# Tuning an antibody Fv against pseudoazurin

Pseudoazurin is a small blue copper protein that carries electrons in bacteria.

Target sequence: MKTWLVAAWLCCSAGMATAAEHTVQMLNSGPEGSMVFSPQYLTVAVGDTVRFKAVNSGHYVRSLALPDGVEPWLSEEDQDYSVRIDQPGVYFYMCPPHLMMAMVGIIQAGAPVNLAQVREVAADKRGRILMNGPRFDALLGRLR

Starting Fv, heavy and light variable domains: VH: EVQLVQSGPELKKPGASVKVSCKASGYTFTFFVINWVRQAPGQGLEWMGWIFVAIGVPTYADDFKGRFVFSLDTSVSTAYLQISSLKAEDTAVYYCERQSLKSNWGQGTLVTVSS VL: DIQVTQSPSSLSASVGDRVTITCITSTDRNDDLNWYQQKPGKVPKLLISGMILLIPGVPSRFSGSGSGTDFTLTISSLQPEDVATYYCLQEYGLGPTFGQGTKVEIK

Predicted starting complex, target first:
Amino acid sequence: MKTWLVAAWLCCSAGMATAAEHTVQMLNSGPEGSMVFSPQYLTVAVGDTVRFKAVNSGHYVRSLALPDGVEPWLSEEDQDYSVRIDQPGVYFYMCPPHLMMAMVGIIQAGAPVNLAQVREVAADKRGRILMNGPRFDALLGRLR
Amino acid sequence: EVQLVQSGPELKKPGASVKVSCKASGYTFTFFVINWVRQAPGQGLEWMGWIFVAIGVPTYADDFKGRFVFSLDTSVSTAYLQISSLKAEDTAVYYCERQSLKSNWGQGTLVTVSS
Amino acid sequence: DIQVTQSPSSLSASVGDRVTITCITSTDRNDDLNWYQQKPGKVPKLLISGMILLIPGVPSRFSGSGSGTDFTLTISSLQPEDVATYYCLQEYGLGPTFGQGTKVEIK
Repeated sequence: MKTWLVAAWLCCSAGMATAAEHTVQMLNSGPEGSMVFSPQYLTVAVGDTVRFKAVNSGHYVRSLALPDGVEPWLSEEDQDYSVRIDQPGVYFYMCPPHLMMAMVGIIQAGAPVNLAQVREVAADKRGRILMNGPRFDALLGRLR
Repeated sequence: EVQLVQSGPELKKPGASVKVSCKASGYTFTFFVINWVRQAPGQGLEWMGWIFVAIGVPTYADDFKGRFVFSLDTSVSTAYLQISSLKAEDTAVYYCERQSLKSNWGQGTLVTVSS
Repeated sequence: DIQVTQSPSSLSASVGDRVTITCITSTDRNDDLNWYQQKPGKVPKLLISGMILLIPGVPSRFSGSGSGTDFTLTISSLQPEDVATYYCLQEYGLGPTFGQGTKVEIK
């Protein structure tokens, strides 16, 4: 009697969702151009983890705008860095020494609850961009 | 290991010129900005400006537009600060710096201007 | 250029005291303010990036706070090795500006 229910339960449990891990590479040159996070725009689920990989030297991750309740990000230079995405919203970040080359990225989890904040911060940072300005503008233009 | 090694101390007379060097190693020179910072004896730090190495474009703080010129020799990974028509008030330590979490500063170059 | 006023210019405190250093900027666009420590005869060292982000290896008694035009570096319990001059650096736009510095001494 209970043996068939246990067998049916084991067959049905294969569909249980698990948190995913995503990778963002920190590159001197990538598909999107020079001094770039790849991918620049990453969609994730709340509960997922993002690993930043220091593929080339001279890079680190600093947050620019995060959803309410998220602690600011600062990685060590040239080290891999992992963050868990616990809140819905837009996670806007940069590599500080390469901000003028538009080395920024976006992670979106669920509804973009802090979209106005991200756009305001991006407008403030736009004046510091000396190279790859169209790439910066295109990235921010994808926000919805 | 990132290093910025500056040229040695300079003693100059008013009206002369000086060129301070800042040799970088341990990273790709063209991918970063070099900042120049002045500190007169017993005084605070003054940001003088920066040079974007990739394209050789300098930016100067208002007080440093004129007699101060930033330049590069990328073949030897070296940034330069040239000061013309030296004045007594130019007496200071001059630092080069690369933006980093580890505070990559040159050791400083003392320029003394006296008659 | 943006103006930055740092206060006090100097202070003297006992070991264990709470120390507060303030920077006031001429613009409210100061989401990028750093704090540096310079010990006598040494090059400056970055302590705080982006107003609040403690640099790895910096003791947790150092903290940064503030928004708008008013920013503060706090040393929660002053130690003998904290004798130094402290500078804020405002990094908004293409023209960063140092504060005048605060010399901290042990009484």

The site on the target is built mostly from loops. It includes a largely nonpolar patch (M35, P97, H98, M100, M101, L130 and M131), a stretch where Y60, P72 and L74 lie alongside acidic E76 and E77, and a charged region formed by R62 and the helix residues D124, K125 and R128.

Antibody residues are always labelled heavy or light, and numbering runs sequentially along each chain rather than by an antibody scheme. All structures and binding outcomes here come from computation, not experiment.

## 1. Light R29M

Light R29M performs about as well in silico as the starting design, which remains the running best. Methionine cannot keep the arginine's salt bridge to target D124. Light N30 and light Y92 gain hydrogen bonds to that aspartate, while salt bridges to target R128 disappear, so gains and losses may roughly cancel.

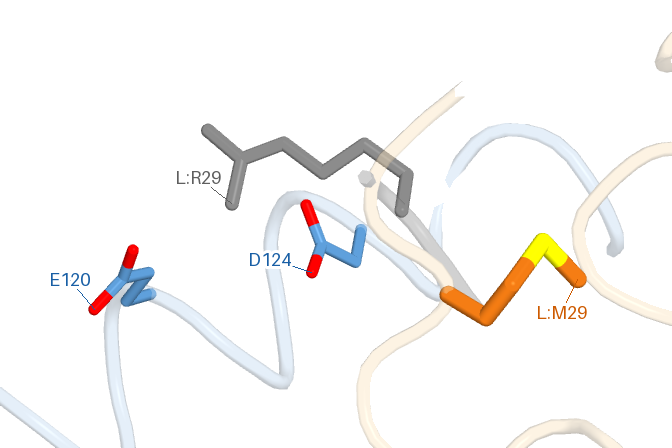
Light R29M is shown near target E120 and D124, with the old side chain gray, the new one orange and target residues blue. Dashes in these pictures mark polar contacts in a single prediction; the text goes by what most predictions agree on, which may be fewer bonds.

## 2. Heavy Q99A and light L94I

Heavy Q99A with light L94I underperforms the running best in silico. Heavy position 99 only grazes the target before and after. Light L94, in CDR-L3, rests against target R128 and L130, whereas isoleucine finds no lasting contact. Leucine's shape may reach this surface better, though neither mutation is tested alone.

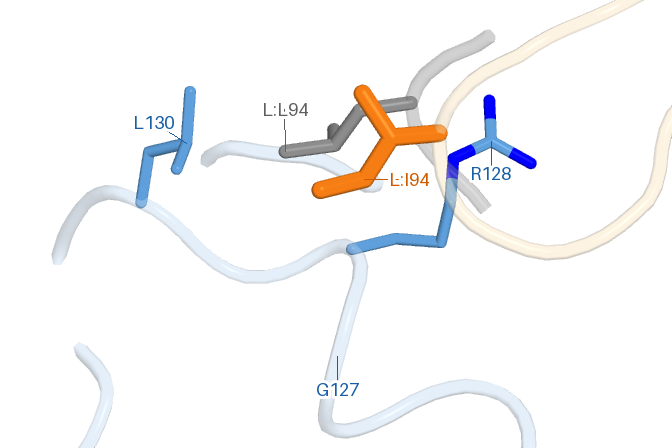
Light L94I is shown with target G127, R128 and L130.

## 3. Heavy F32L and light L53H

The variant combining heavy F32L and light L53H underperforms in silico. In CDR-H1, the ring of heavy F32 covers target G58, P97 and H98, while leucine reaches only H98. In CDR-L2, light H53 keeps the leucine's contacts with target P72 and L74 but loses R62. Either loss of packing could account for the result.

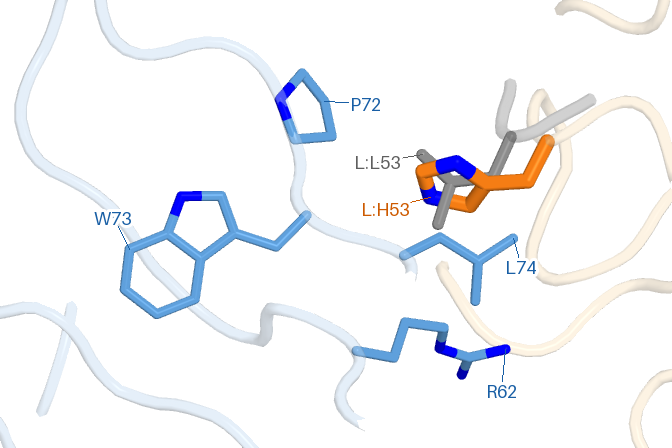
Light L53H appears beside target R62, P72, W73 and L74.

## 4. Heavy F31N and heavy V33I

Together, heavy F31N and heavy V33I outperform the starting design in silico, and both CDR-H1 mutations enter the running best. Heavy N31 gives up contact with target N28 but still meets M35 and keeps the backbone hydrogen bond to H98. Heavy I33 lies against target M100, as valine did. Elsewhere, heavy L101 gains backbone hydrogen bonds to target Y60 and E77, while heavy S100 loses its bond to E77.

Isoleucine may fill the space beside the methionine better, or asparagine may suit its position better than a bulky ring. The pairing leaves the credit undecided.

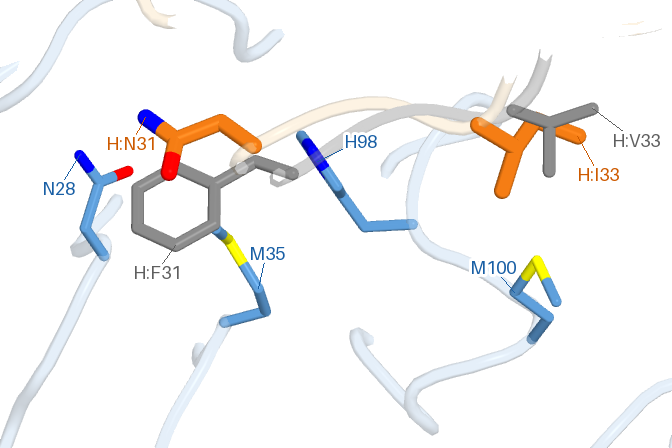
Heavy F31N and heavy V33I are shown with target N28, M35, H98 and M100.

## 5. Heavy L101P

Heavy L101P underperforms the new running best in silico. This CDR-H3 leucine touches target Y60, L74, E76 and E77, and its backbone hydrogen-bonds to Y60 and E77. Proline retains only the packing against Y60. It lacks a backbone NH and restricts loop shape, which probably contributes to the lost bonds.

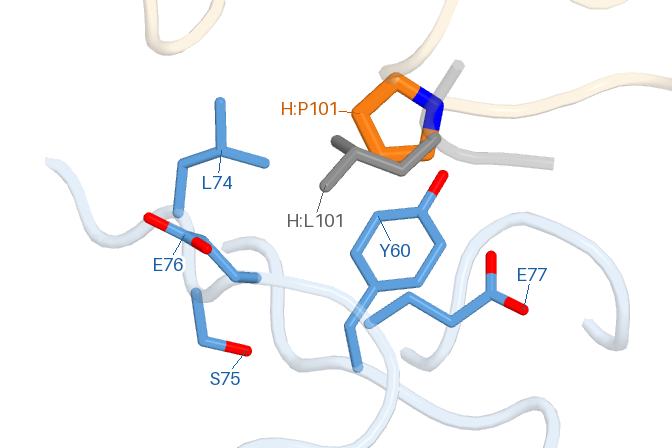
Heavy L101P is shown with target Y60 and L74 through E77.

## 6. Heavy L101I and light L94F

With heavy L101I and light L94F, the design underperforms in silico. Heavy I101 still meets target Y60 and L74, but loses E76, E77 and the backbone hydrogen bonds. Light F94 merely brushes target G127 and R128, where leucine sat against R128 and L130. Both mutations preserve hydrophobic character yet lose contacts, so a poor fit at either position may be responsible.

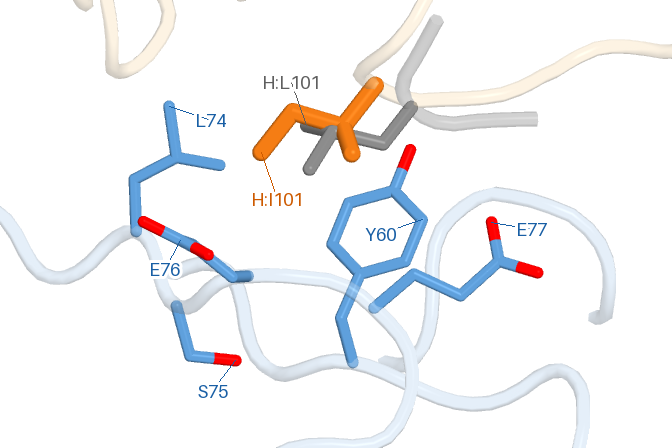
Heavy L101I appears alongside target Y60 and L74 through E77.

## 7. Heavy L101Q

In silico, heavy L101Q outperforms the running best and is carried forward. Glutamine stays against target Y60, E76 and E77 and keeps the backbone bond to E77, although the L74 contact and the bond to Y60 go. Its side chain adds hydrogen bonds to the backbone of target S75 and E77, and heavy S100 regains its bond to E77.

The likely advantage is that glutamine does two jobs: its methylene groups supply packing, while its amide pairs with polar backbone groups that leucine's side chain cannot satisfy.

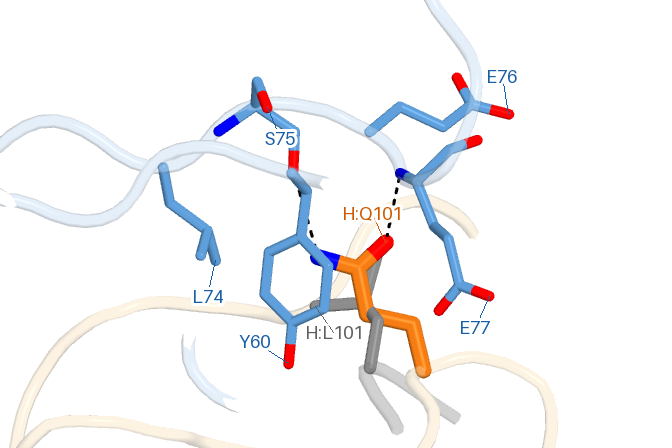
Heavy L101Q is drawn with target Y60 and L74 through E77.

## 8. Heavy Q101V

Heavy Q101V underperforms in silico, so glutamine stays. Valine contacts the same target residues, Y60, E76 and E77, but makes none of the hydrogen bonds. This supports the inference that polar bonding to the target loop matters beyond packing alone.

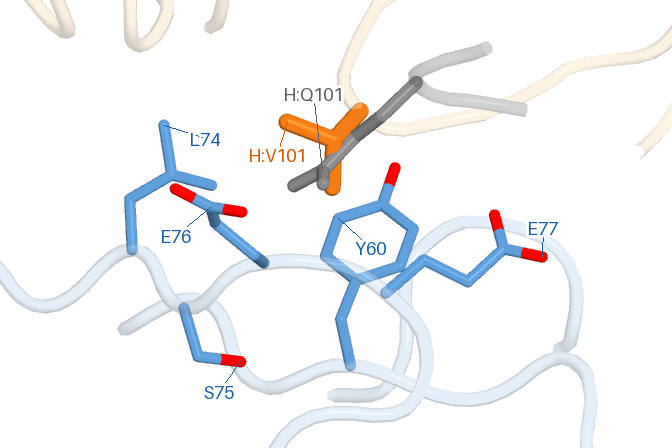
Heavy Q101V is shown beside target Y60 and L74 through E77.

## 9. Heavy F52L

The heavy F52L variant outperforms in silico and becomes the running best. Like phenylalanine, this CDR-H2 leucine nestles against target M101, L130 and M131, and nearby heavy A54 now reaches M131 too. A smaller aliphatic side chain may let the loop settle more closely onto the nonpolar patch.

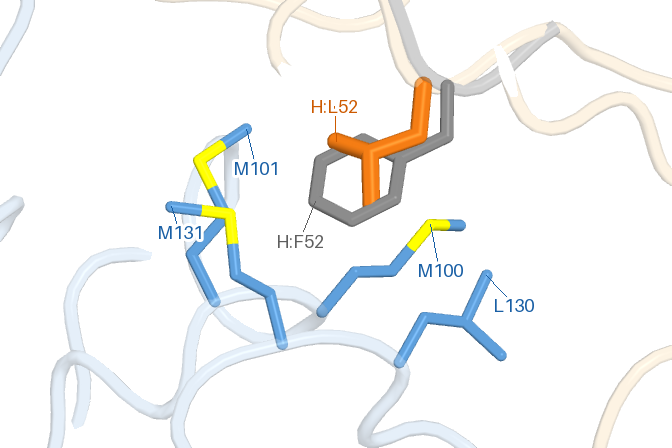
Heavy F52L is shown among target M100, M101, L130 and M131.

## 10. Heavy V57R

Heavy V57R roughly matches the running best in silico and is not kept. This CDR-H2 valine has no stable contact with the target, and arginine only skims L130, forming no salt bridge. Light I52 loses contact with target P72 at no evident net cost.

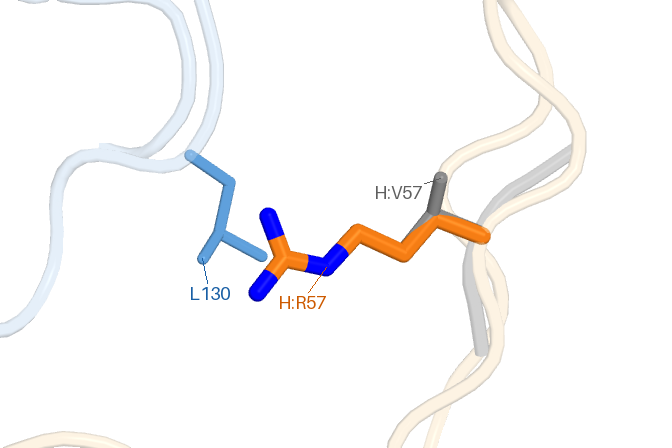
Heavy V57R is drawn with target L130.

## 11. Heavy L52Y

Introducing heavy L52Y makes the design underperform in silico. Tyrosine keeps target M101 and M131 but loses L130. Heavy A54 also leaves target M131, and light I52 leaves P72. A new salt bridge from heavy K102 to target D78 does not make up the difference. Since leucine beats both phenylalanine and tyrosine, an aromatic ring seems too bulky or rigid for the closest fit here.

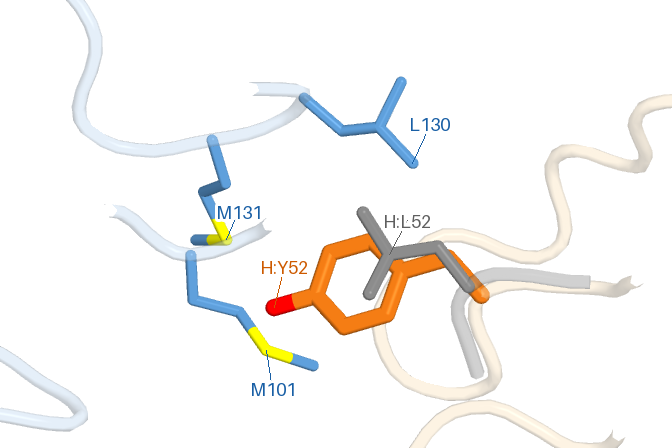
Heavy L52Y appears with target M101, L130 and M131.

## 12. Heavy V57R and light R29K

Pairing heavy V57R with light R29K leaves performance in silico about the same, and neither is adopted. Heavy R57 again grazes target L130. Light K29 keeps the positive charge but loses the salt bridge to target D124. As with methionine at this CDR-L1 position, that bridge appears dispensable.

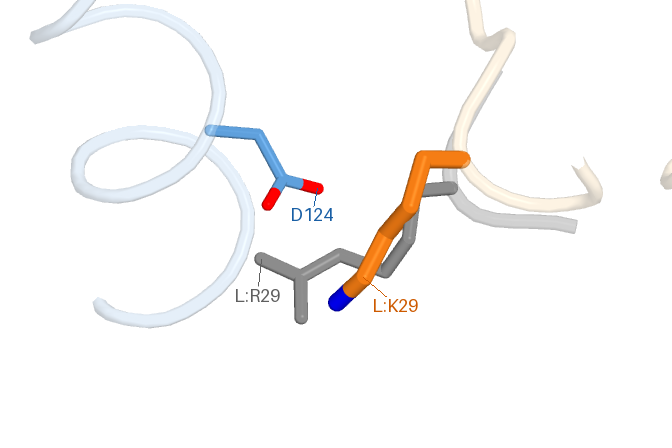
Light R29K is shown next to target D124.

## 13. Light G95L

Light G95L comes out level with the running best in silico and is left out. Neither glycine nor leucine at this CDR-L3 position holds a contact with the target. Heavy W50 gains target L130 while light I52 loses P72, possibly an even exchange.

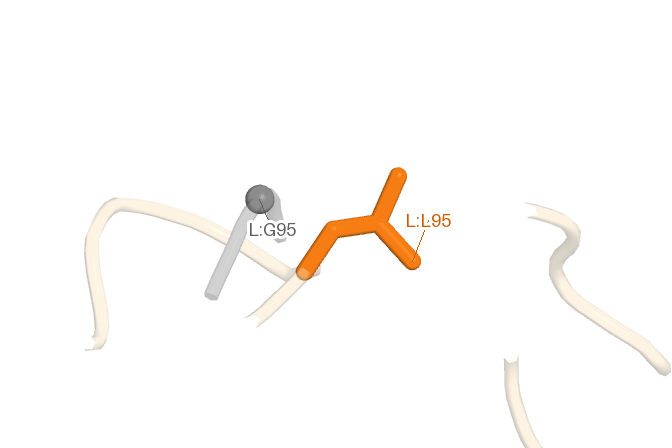
Light G95L is shown with no target residue close enough to draw.

## 14. Heavy V57R and light G95L

Combining heavy V57R and light G95L makes no clear difference in silico, so the running best stands. Heavy R57 hardly reaches target L130, and light L95 still lacks a partner. Heavy K102 gains a salt bridge to target D78 as light E91 loses its bridge to R128. These individually neutral mutations remain neutral together.

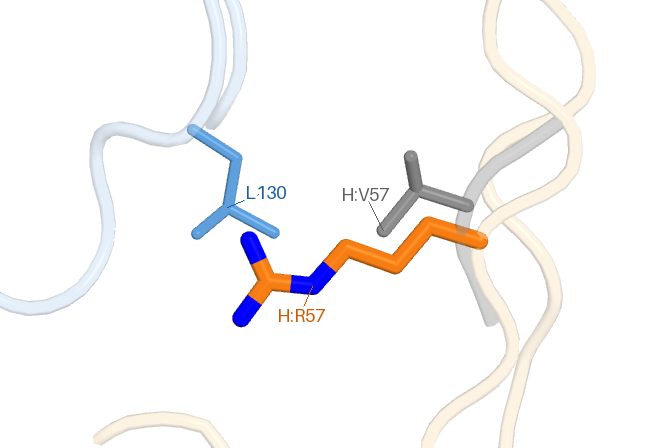
Heavy V57R appears near target L130.

## 15. Heavy Q99L

Heavy Q99L performs on a par with the running best in silico and is not retained. The CDR-H3 glutamine now lies against target P97, and leucine extends that contact to P96. Heavy K102 again pairs with target D78, and light I52 loses P72. The contacts do not clearly explain why the added packing brings no benefit.

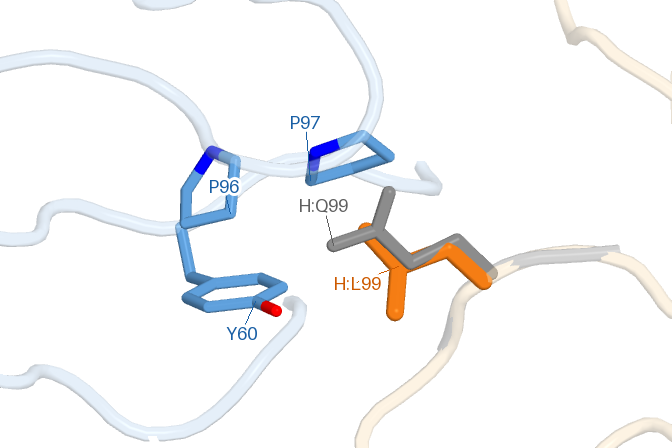
Heavy Q99L is shown with target Y60, P96 and P97.

## 16. Light M51A

Light M51A is about neutral in silico, leaving the running best unchanged. Neither side chain at this CDR-L2 position steadily engages the target. Salt bridges form from heavy K102 to target D78 and from light D31 to target R62, but light D32 comes close to the like charge of target D124, which may offset them.

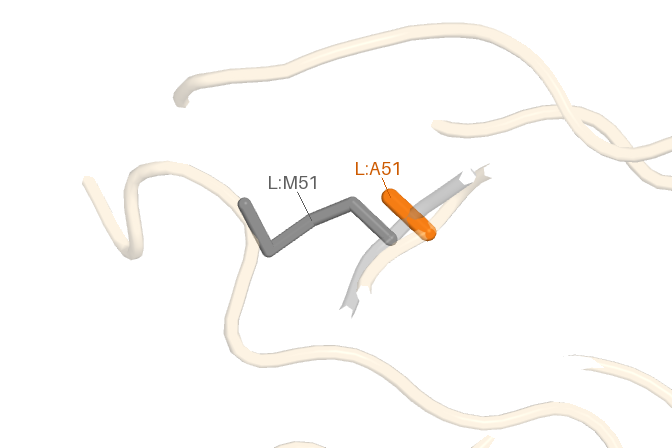
Light M51A is drawn alone, with no target residue near enough to include.

## The resulting design

The overall best is variant 9, carrying heavy F31N, V33I, F52L and L101Q with the original light chain. It outperforms the starting design in silico by a large margin, and its interface is predicted with confidence.

Final sequences: VH: EVQLVQSGPELKKPGASVKVSCKASGYTFTNFIINWVRQAPGQGLEWMGWILVAIGVPTYADDFKGRFVFSLDTSVSTAYLQISSLKAEDTAVYYCERQSQKSNWGQGTLVTVSS VL: DIQVTQSPSSLSASVGDRVTITCITSTDRNDDLNWYQQKPGKVPKLLISGMILLIPGVPSRFSGSGSGTDFTLTISSLQPEDVATYYCLQEYGLGPTFGQGTKVEIK

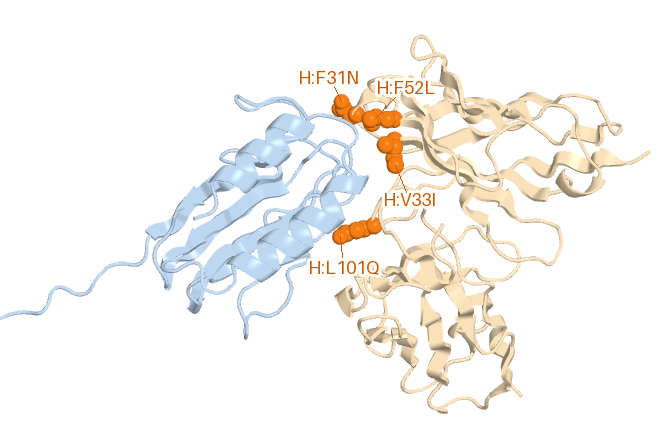
The whole final complex shows the target in pale blue, the antibody in pale orange and side chains that differ from the start as orange spheres.

## What this target wants from a binder

On the nonpolar patch, the predictions favor closely fitting hydrophobic side chains. Leucine at heavy 52 meets target M101, L130 and M131, heavy I33 and heavy W50 cover M100, and the ring of heavy F32 spans G58, P97 and H98. Heavy N31 and heavy I33 are supported only as a pair.

At the acidic loop, the predictions favor glutamine at heavy 101, which both packs and hydrogen-bonds to the target backbone, while heavy R98 and heavy S100 engage target E77. In the favored light chain, acidic light D31, D32 and E91 complement the target's basic R62, K125 and R128. Light L53 and light L94 add packing around target L74 and L130, respectively.

The predictions disfavor aromatic rings at heavy 52 and proline or beta-branched hydrophobic residues at heavy 101. They also suggest keeping heavy F32, light L53 and light L94, although that evidence comes from paired mutations. The substitutions at heavy 57 and light 29, 51 and 95, like leucine at heavy 99, offer no predicted gain in binding.